Nanobody variants against an HxlR family transcriptional regulator

The target is an HxlR family transcriptional regulator from Bacilli: MEETPSCRVETALEILTGKWKPSILLELITHDTLRFSELKRNLPNITQKMLTAQLRELELNDIVHREIYQVVPPRVEYSLTDYGKTLIPVLNAINAWGEKHVEHLAQKDMLQDTTPTLASSTSDSF

The starting nanobody, numbered sequentially rather than by an antibody scheme: ELQLVESGGGLVQAGGSLTVSCAASGFDISLNSVGWSRQAPGKERELVAAITVFGDTKYADTVKGRFTISRDNAKNTLYLQMNSLKPEDTAMYYCAKIRSFLRREVAYWGQGTQVTVSG

Computed backbone of the complex, before any changes:
Amino acid sequence: MEETPSCRVETALEILTGKWKPSILLELITHDTLRFSELKRNLPNITQKMLTAQLRELELNDIVHREIYQVVPPRVEYSLTDYGKTLIPVLNAINAWGEKHVEHLAQKDMLQDTTPTLASSTSDSF
Amino acid sequence: ELQLVESGGGLVQAGGSLTVSCAASGFDISLNSVGWSRQAPGKERELVAAITVFGDTKYADTVKGRFTISRDNAKNTLYLQMNSLKPEDTAMYYCAKIRSFLRREVAYWGQGTQVTVSG
């Protein structure tokens, strides 16, 4: 018996899409270990309740690790698990395709004299 | 199992250049933020350069414009090119695995490689 090919694209997309999960993952990839308040500050307009729910889902799926330090007040930090880091090449591929897609549309629009807006850079100092 | 092995340190004249390197094992530098710390005699260890998974770089103000961090993911190796060296750059230079890029916290250092700038 030959199994029907299983398409796991939908399974992966449940983790990788939505308003907040991609942004949370990118923050943890970019900044490594982050405190709850740092994540909330870097994700404008997310509520505390929504961030908590999103992090809990990612923790349940073994993508995010939550560490509680027993200090006063308690400190809670989040990072990607080793398993969660296996998403990095996937996200890089998605980003690369997205960049090429934007370039593709910009080239298509060059016959219509459209000028792209230049993005601002961030500070590279500590 | 995790190892960070620095090399390439030495004696150099002020105004000169030097490249230090770090061979990493036990983790993949393409999946982690990594960097360089230094410790001058009598001073605390400070992170002077870091690079994120996506290739974004950050530098301490004292080295910005003179130092360049780079990596070769295929060799799992991190580099620091140091130009326009000054006597105050004299320090032990440590390869670092970053714990928090935002807070400039280091999880692990190697044994270090000595850089001495004379003149």

All structures and changes in binding described here are computed predictions, and none has been checked by measurement.

Q: Is this binder improved by Arg104→Gly?

A: It appears so; predicted binding strengthens, and the variant becomes the working design. Neither arginine nor glycine at this CDR3 position keeps a steady contact with the target, so the contacts do not explain the gain.

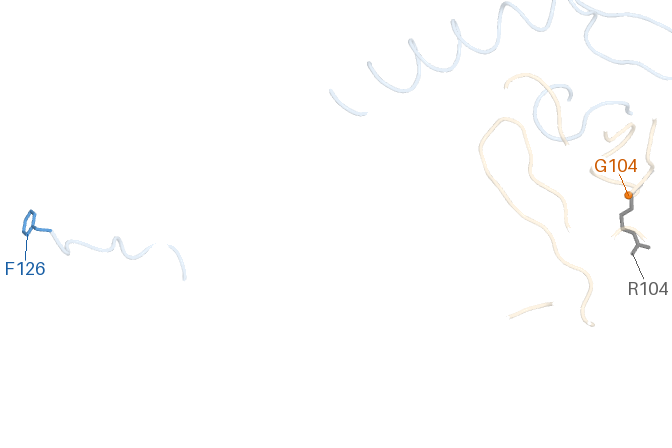
Arg104→Gly with target Phe126, showing the old side chain in gray, the new in orange and the target in blue. These views use one predicted model apiece and draw its polar contacts as dashes; the text counts only contacts that most of the models share.

Q: True or false: the Leu102→Phe variant is predicted to bind less tightly than the working design.

A: True, and leucine stays. Both side chains rest against target His31, Leu34 and Glu38 from CDR3, and binder Ser100 gains contact with target Thr33. Since position 102 keeps the same partners, the flat, larger ring may simply fit them less well than a branched chain.

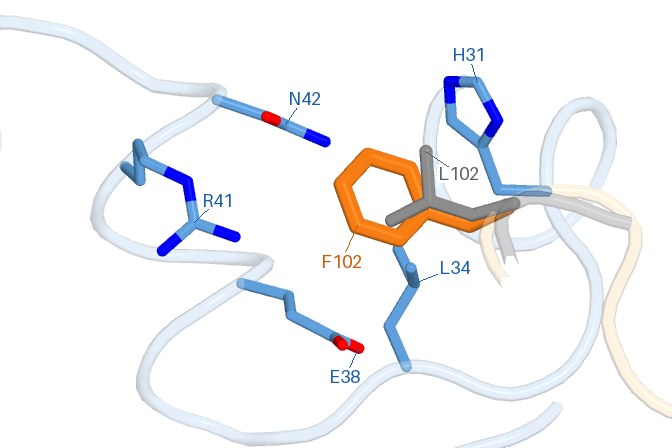
Leu102→Phe with target His31, Leu34 and Glu38.

Q: Is Leu31→Glu + Val53→Trp + Leu102→Arg expected to increase affinity?

A: No; a large decrease is expected, and the edits are dropped. Leu31 in CDR1 lies against target Lys85 and Ile88, Val53 in CDR2 against target Ile29 and Ile88, and Leu102 against target His31, Leu34 and Glu38. The variant cannot be placed reliably. Charge and bulk probably disrupt these largely nonpolar contacts, but no single edit can be blamed.

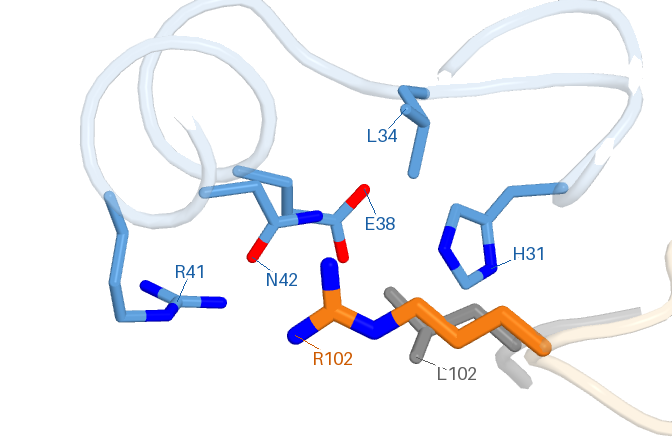
Leu102→Arg with target His31, Leu34 and Glu38.

Q: Is predicted binding lower or higher after Arg103→Glu?

A: Lower, so arginine stays. This CDR3 residue forms salt bridges with target Glu38 and Glu77, despite lying against the like-charged target Arg35. Glutamate pairs with Arg35 instead, but gives up both original bridges and brings negative charge near Glu38. The acidic neighbors seem to matter more than the basic one.

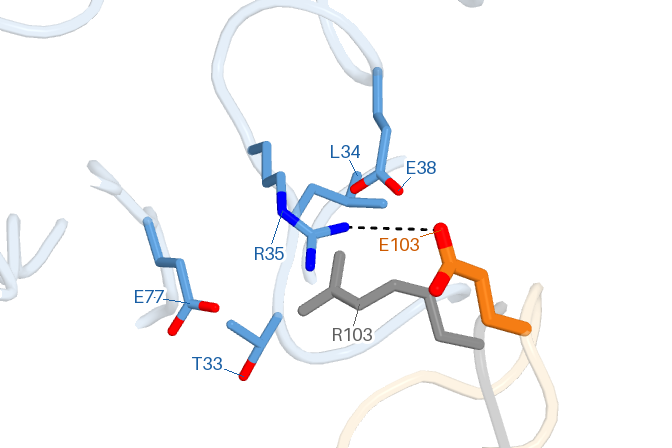
Arg103→Glu with target Arg35, Glu38 and Glu77.

Q: Does Val53→Pro + Phe54→Met + Phe101→Leu make the binder stick better to the target?

A: Yes, predicted binding improves, and all three edits enter the working design. In CDR2, Pro53 keeps valine's contacts with target Ile29 and Ile88. Phe54 touches target Leu26 and Ile29, whereas Met54 reaches Ile29, Leu91 and Asn92, perhaps because a flexible chain follows this helical surface better. In CDR3, Leu101 keeps the packing and backbone hydrogen bond with target His31, loses a backbone bond to target Asp32 and adds contact with target Phe126. The credit cannot be divided among the edits.

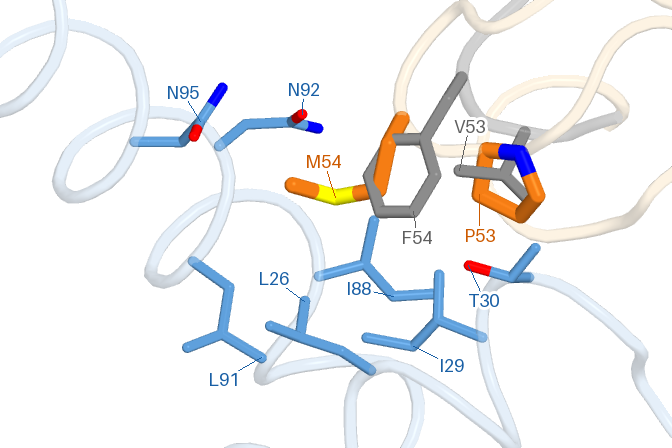
Val53→Pro + Phe54→Met with target Leu26, Ile29, Ile88, Leu91 and Asn92.

Q: Is the binder improved by Tyr59→Ala?

A: It appears not; predicted binding hardly changes, and tyrosine stays. From CDR2 it only grazes target Asp124, Ser125 and Phe126. Ala59 makes backbone hydrogen bonds with Asp124 and Phe126, binder Thr57 adds another with Asp124, and binder Met54 reaches target Leu26. Extra bonds to the target's tail seem to be worth little.

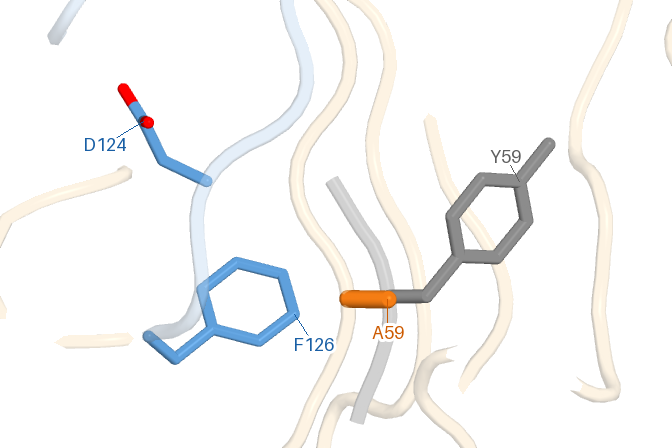
Tyr59→Ala with target Asp124 and Phe126.

Q: True or false: the Met54→Asn + Lys58→Phe + Arg103→Phe variant is predicted to bind less tightly than the working design.

A: True, by a wide margin, and it is set aside. No dependable bound arrangement emerges. The edits put a polar group where Met54 meets target Ile29 and Leu91, replace the CDR2 lysine touching target Phe126, and remove the charge that pairs with target Glu38 and Glu77. Disturbing both loops at once plausibly accounts for the loss.

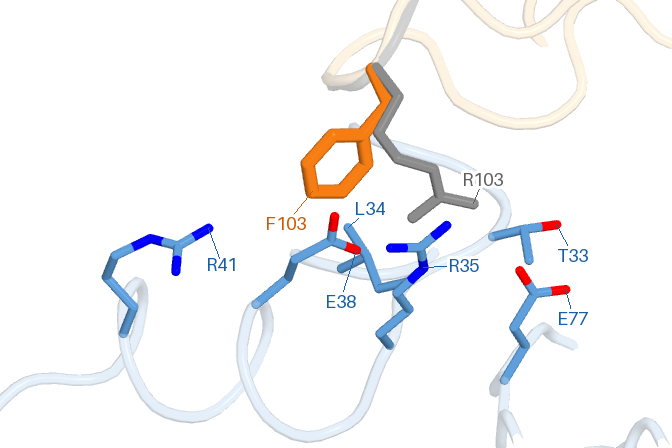
Arg103→Phe, laid onto the earlier design's pose, with target Arg35, Glu38 and Glu77.

Q: Is Tyr59→Trp + Leu101→Met + Arg103→Leu expected to increase affinity?

A: No; a decrease is expected, and none is kept. Trp59 finds no lasting partner, while Met101 holds on to target His31 and trades target Phe126 for a backbone bond to Asp32. Leu103 merely brushes target Glu38, and binder Ser100 loses its hydrogen bond to target Thr33. The missing Arg103 salt bridges are a likely cause, though this trial does not isolate them.

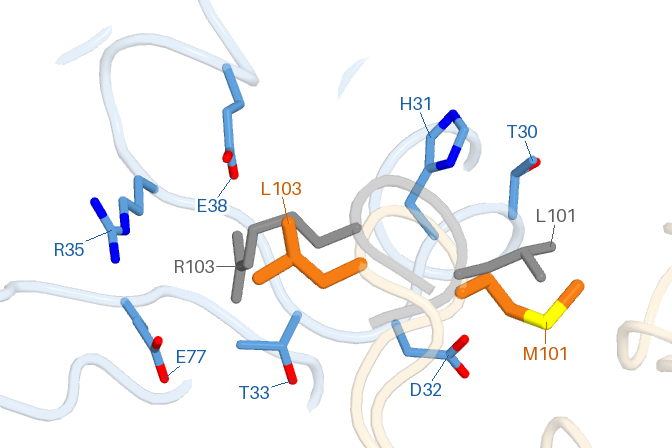
Leu101→Met + Arg103→Leu with target His31, Asp32, Glu38 and Glu77.

Q: Is predicted binding lower or higher after Leu101→Lys?

A: Lower, so leucine remains. Lysine preserves the backbone bond and packing with target His31, and touches target Thr30 in place of Phe126. With so little lost, the cost may come from drawing a charged group partly out of water without a salt bridge to compensate.

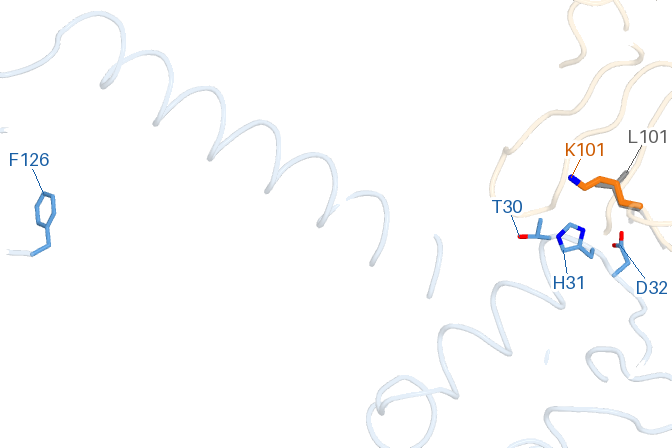
Leu101→Lys with target Thr30, His31 and Phe126.

Q: Does Ser33→Asn make the binder stick better?

A: No, predicted binding stays roughly where it is, and serine is retained. This CDR1 residue hydrogen-bonds to target Asp32 through both side chain and backbone. Asparagine bonds to the backbone of target Ile29 instead, apparently an even exchange.

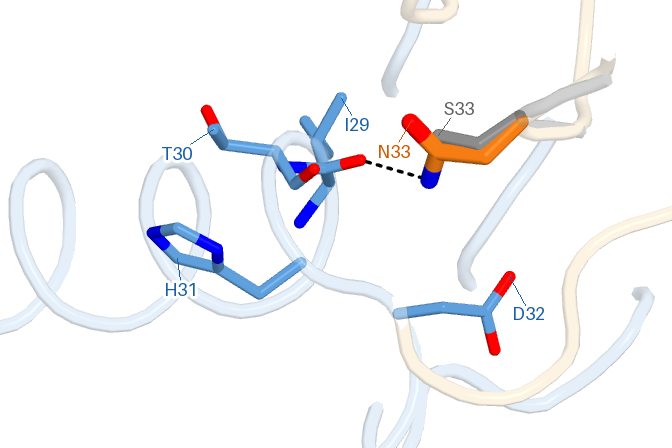
Ser33→Asn with target Ile29 and Asp32.

Q: Is the binder improved by Lys58→Leu?

A: It appears not; modelled binding is about the same, and lysine stays. Leucine gives up the contact with target Phe126, and binder Ser33 loses a hydrogen bond to target Asp32. Neither interaction seems to carry much weight.

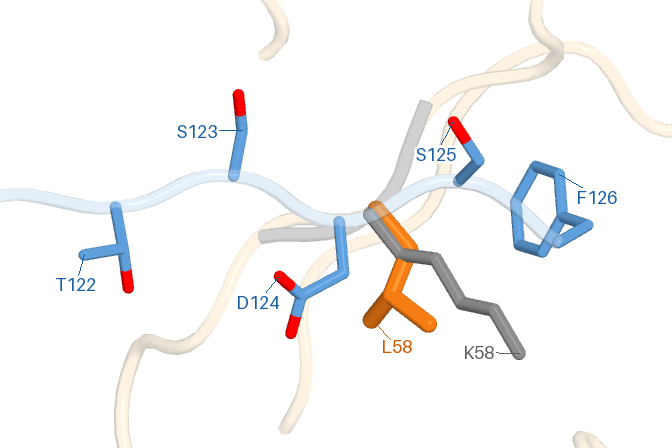
Lys58→Leu with target Asp124, Ser125 and Phe126.

Q: True or false: the Ser33→His variant is predicted to bind less tightly than the working design.

A: True, and the edit is dropped. Histidine exchanges the bonds to target Asp32 for bonds to the backbone of target Ile29 and Thr30, and presses against Thr30, His31 and Asp32. Meanwhile, binder Met54 loses target Leu91, binder Arg103 stops packing against target Glu38, and binder Lys97 nears the like-charged target Lys85. The ring may gain its local contacts by nudging the rest of the binder out of place.

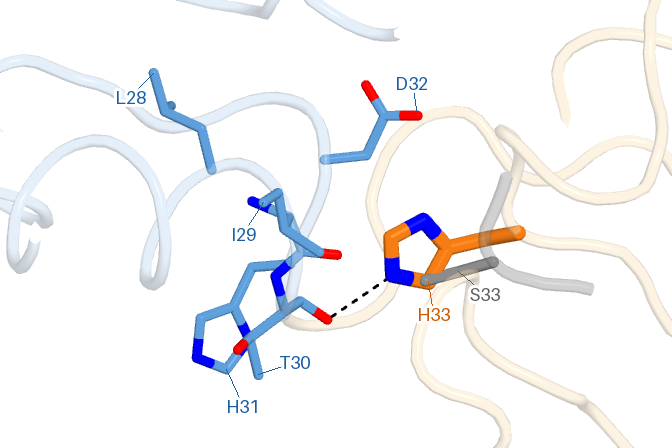
Ser33→His with target Ile29, Thr30, His31 and Asp32.

Q: Is Arg99→Ser expected to increase affinity?

A: No; a decrease is expected, so this CDR3 arginine stays. Serine keeps the backbone hydrogen bonds with target Thr33, but loses the hydrogen bond to target Tyr69 and the salt bridge with target Glu77. Binder Ser100 and Arg103 also shed contacts, suggesting that the long, charged side chain helps seat the whole loop.

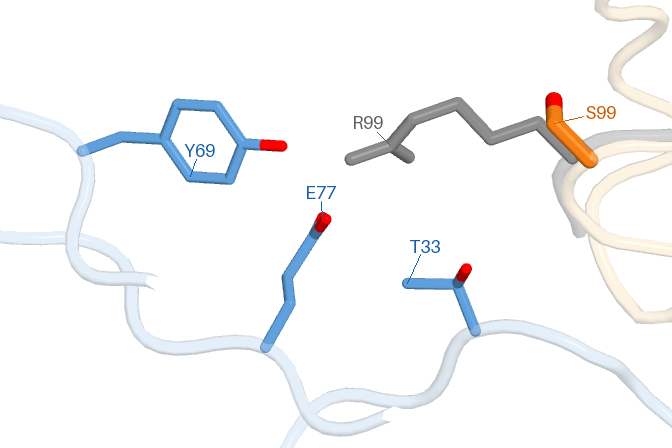
Arg99→Ser with target Thr33, Tyr69 and Glu77.

Q: Is predicted binding lower or higher after Ser33→His + Thr57→Tyr + Lys58→His?

A: Lower, and the working design stands. His33 again lies against target Thr30, His31 and Asp32, while binder Met54, Leu102 and Arg103 each lose some packing. In CDR2, Tyr57 loses threonine's faint touch on target Thr122, and His58 loses target Phe126. The resemblance to Ser33→His alone suggests that this edit could account for the decline.

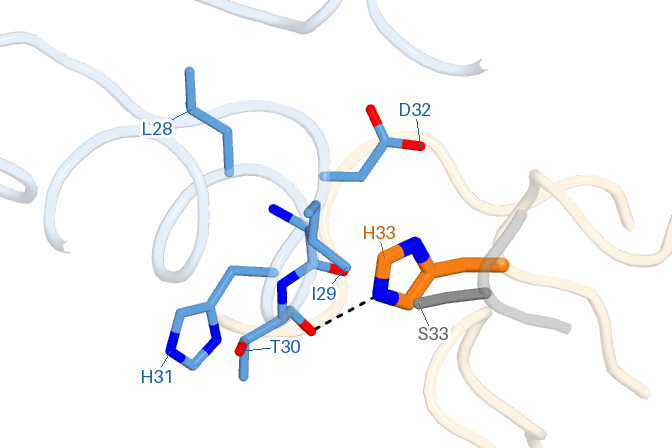
Ser33→His with target Ile29, Thr30, His31 and Asp32.

Q: Does Pro53→Lys make the binder stick better?

A: No, predicted binding becomes far worse, and proline stays. Proline nestles against target Ile29 and Ile88, as valine does, whereas the lysine variant has no trustworthy position on the target. A long, charged chain is probably hard to accommodate against these two hydrophobic residues.

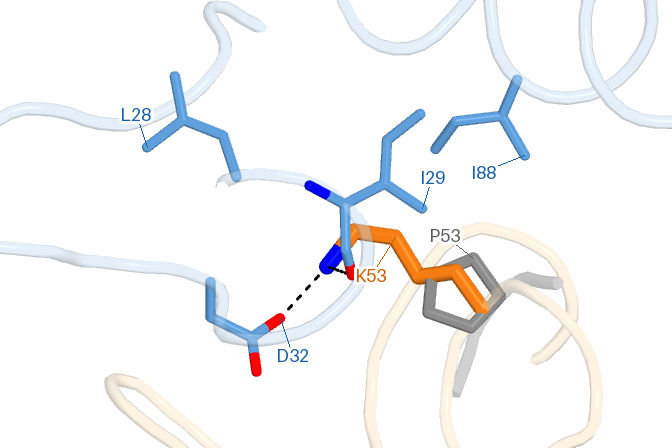
Pro53→Lys with target Ile29 and Ile88.

Q: Is the binder improved by Lys58→Ile?

A: It appears not; computed binding is essentially unchanged, and the edit is not kept. As with leucine, the contact with target Phe126 disappears, along with a bond from binder Ser33 to target Asp32. Binder Met54 picks up target Leu26 and binder Leu101 picks up target Thr30, with no net benefit.

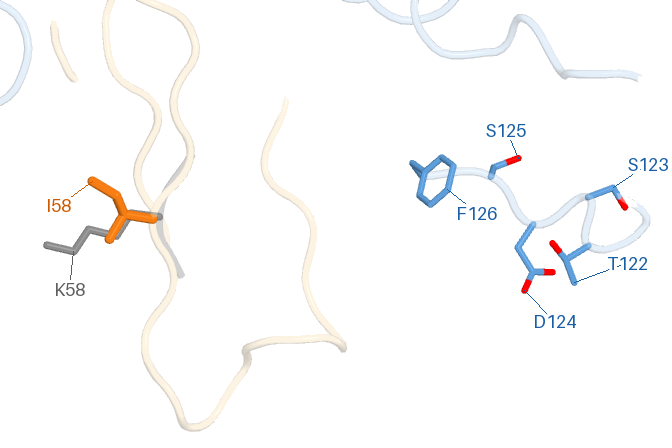
Lys58→Ile with target Asp124, Ser125 and Phe126.

Q: True or false: the Leu31→Trp + Met54→Asp + Lys58→Thr variant is predicted to bind less tightly than the working design.

A: True, far less tightly, and it is discarded. Its placement is too uncertain to reveal new contacts. Tryptophan may crowd target Lys85 and Ile88, and aspartate would bring charge to target Ile29 and Leu91. Since binder position 58 tolerates other edits, positions 31 and 54 are the likelier causes.

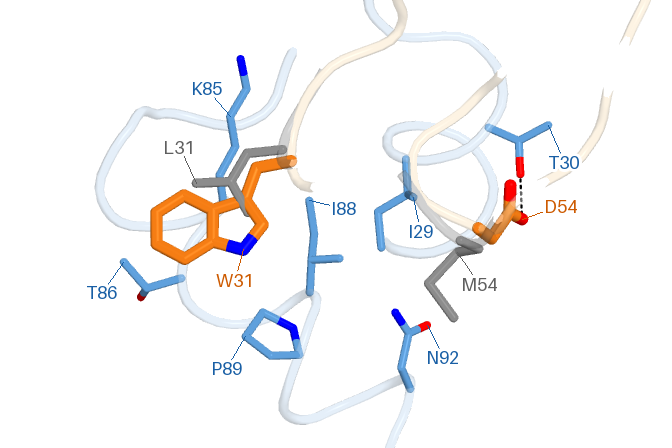
Leu31→Trp + Met54→Asp with target Ile29, Lys85, Ile88 and Asn92.

Q: Is Ser100→Asn expected to increase affinity?

A: Yes, a large increase is expected, and the edit joins the working design. In CDR3, asparagine keeps serine's hydrogen bond to the backbone of target Thr33 and adds one to target Glu38. Binder Met54 gains target Leu26 and binder Leu101 gains target Thr30, although binder Ser33 loses a bond to target Asp32 and binder Arg103 loses some packing. The longer amide side chain probably helps by bridging two polar partners.

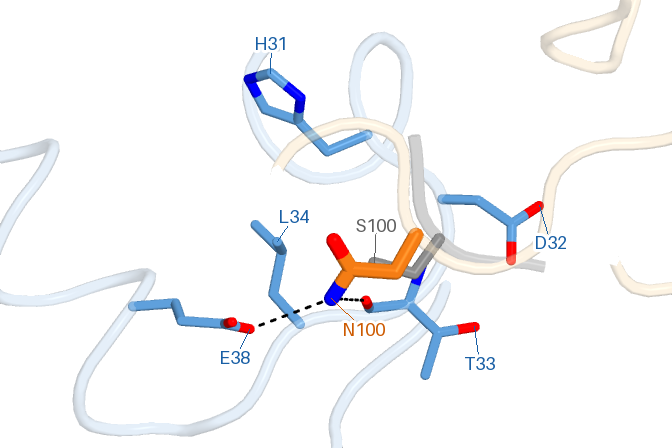
Ser100→Asn with target Thr33 and Glu38.

The best design overall carries Val53→Pro + Phe54→Met + Ser100→Asn + Phe101→Leu + Arg104→Gly and is predicted to bind far better than the start, with a confidently modelled interface.

Its sequence: ELQLVESGGGLVQAGGSLTVSCAASGFDISLNSVGWSRQAPGKERELVAAITPMGDTKYADTVKGRFTISRDNAKNTLYLQMNSLKPEDTAMYYCAKIRNLLRGEVAYWGQGTQVTVSG

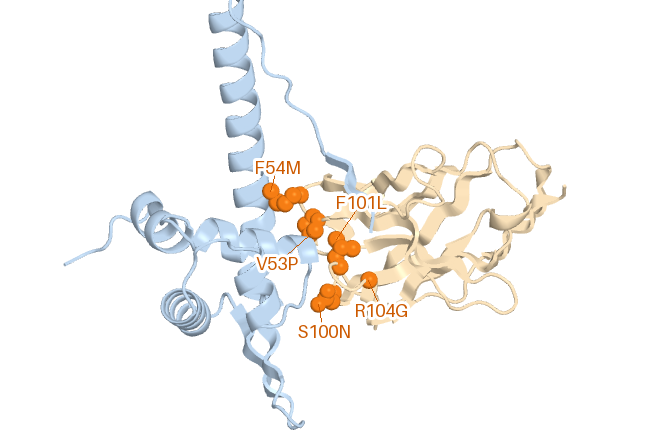
The final complex, with the target pale blue, the binder pale orange and the side chains that differ from the start as orange spheres.

Against the target's helical patch of Leu26, Ile29, Ile88 and Leu91, the predictions favor nonpolar side chains of modest size: binder Leu31, Pro53 and Met54. Lysine at 53 fares very poorly, as do combinations that put tryptophan, acids or asparagine on this patch.

In CDR3, they favor Arg99 reaching target Tyr69 and Glu77, Asn100 linking target Thr33 and Glu38, and Arg103 pairing with target Glu38. Binder Leu101 and Leu102 supply packing around target His31, while backbone hydrogen bonds hold the loop along target His31 and Thr33.

They disfavor losing either of those arginines, or placing lysine at binder position 101, phenylalanine at 102 or histidine at 33, where serine and asparagine do about equally well. Contacts from binder positions 58 and 59 to the target's tail make little predicted difference.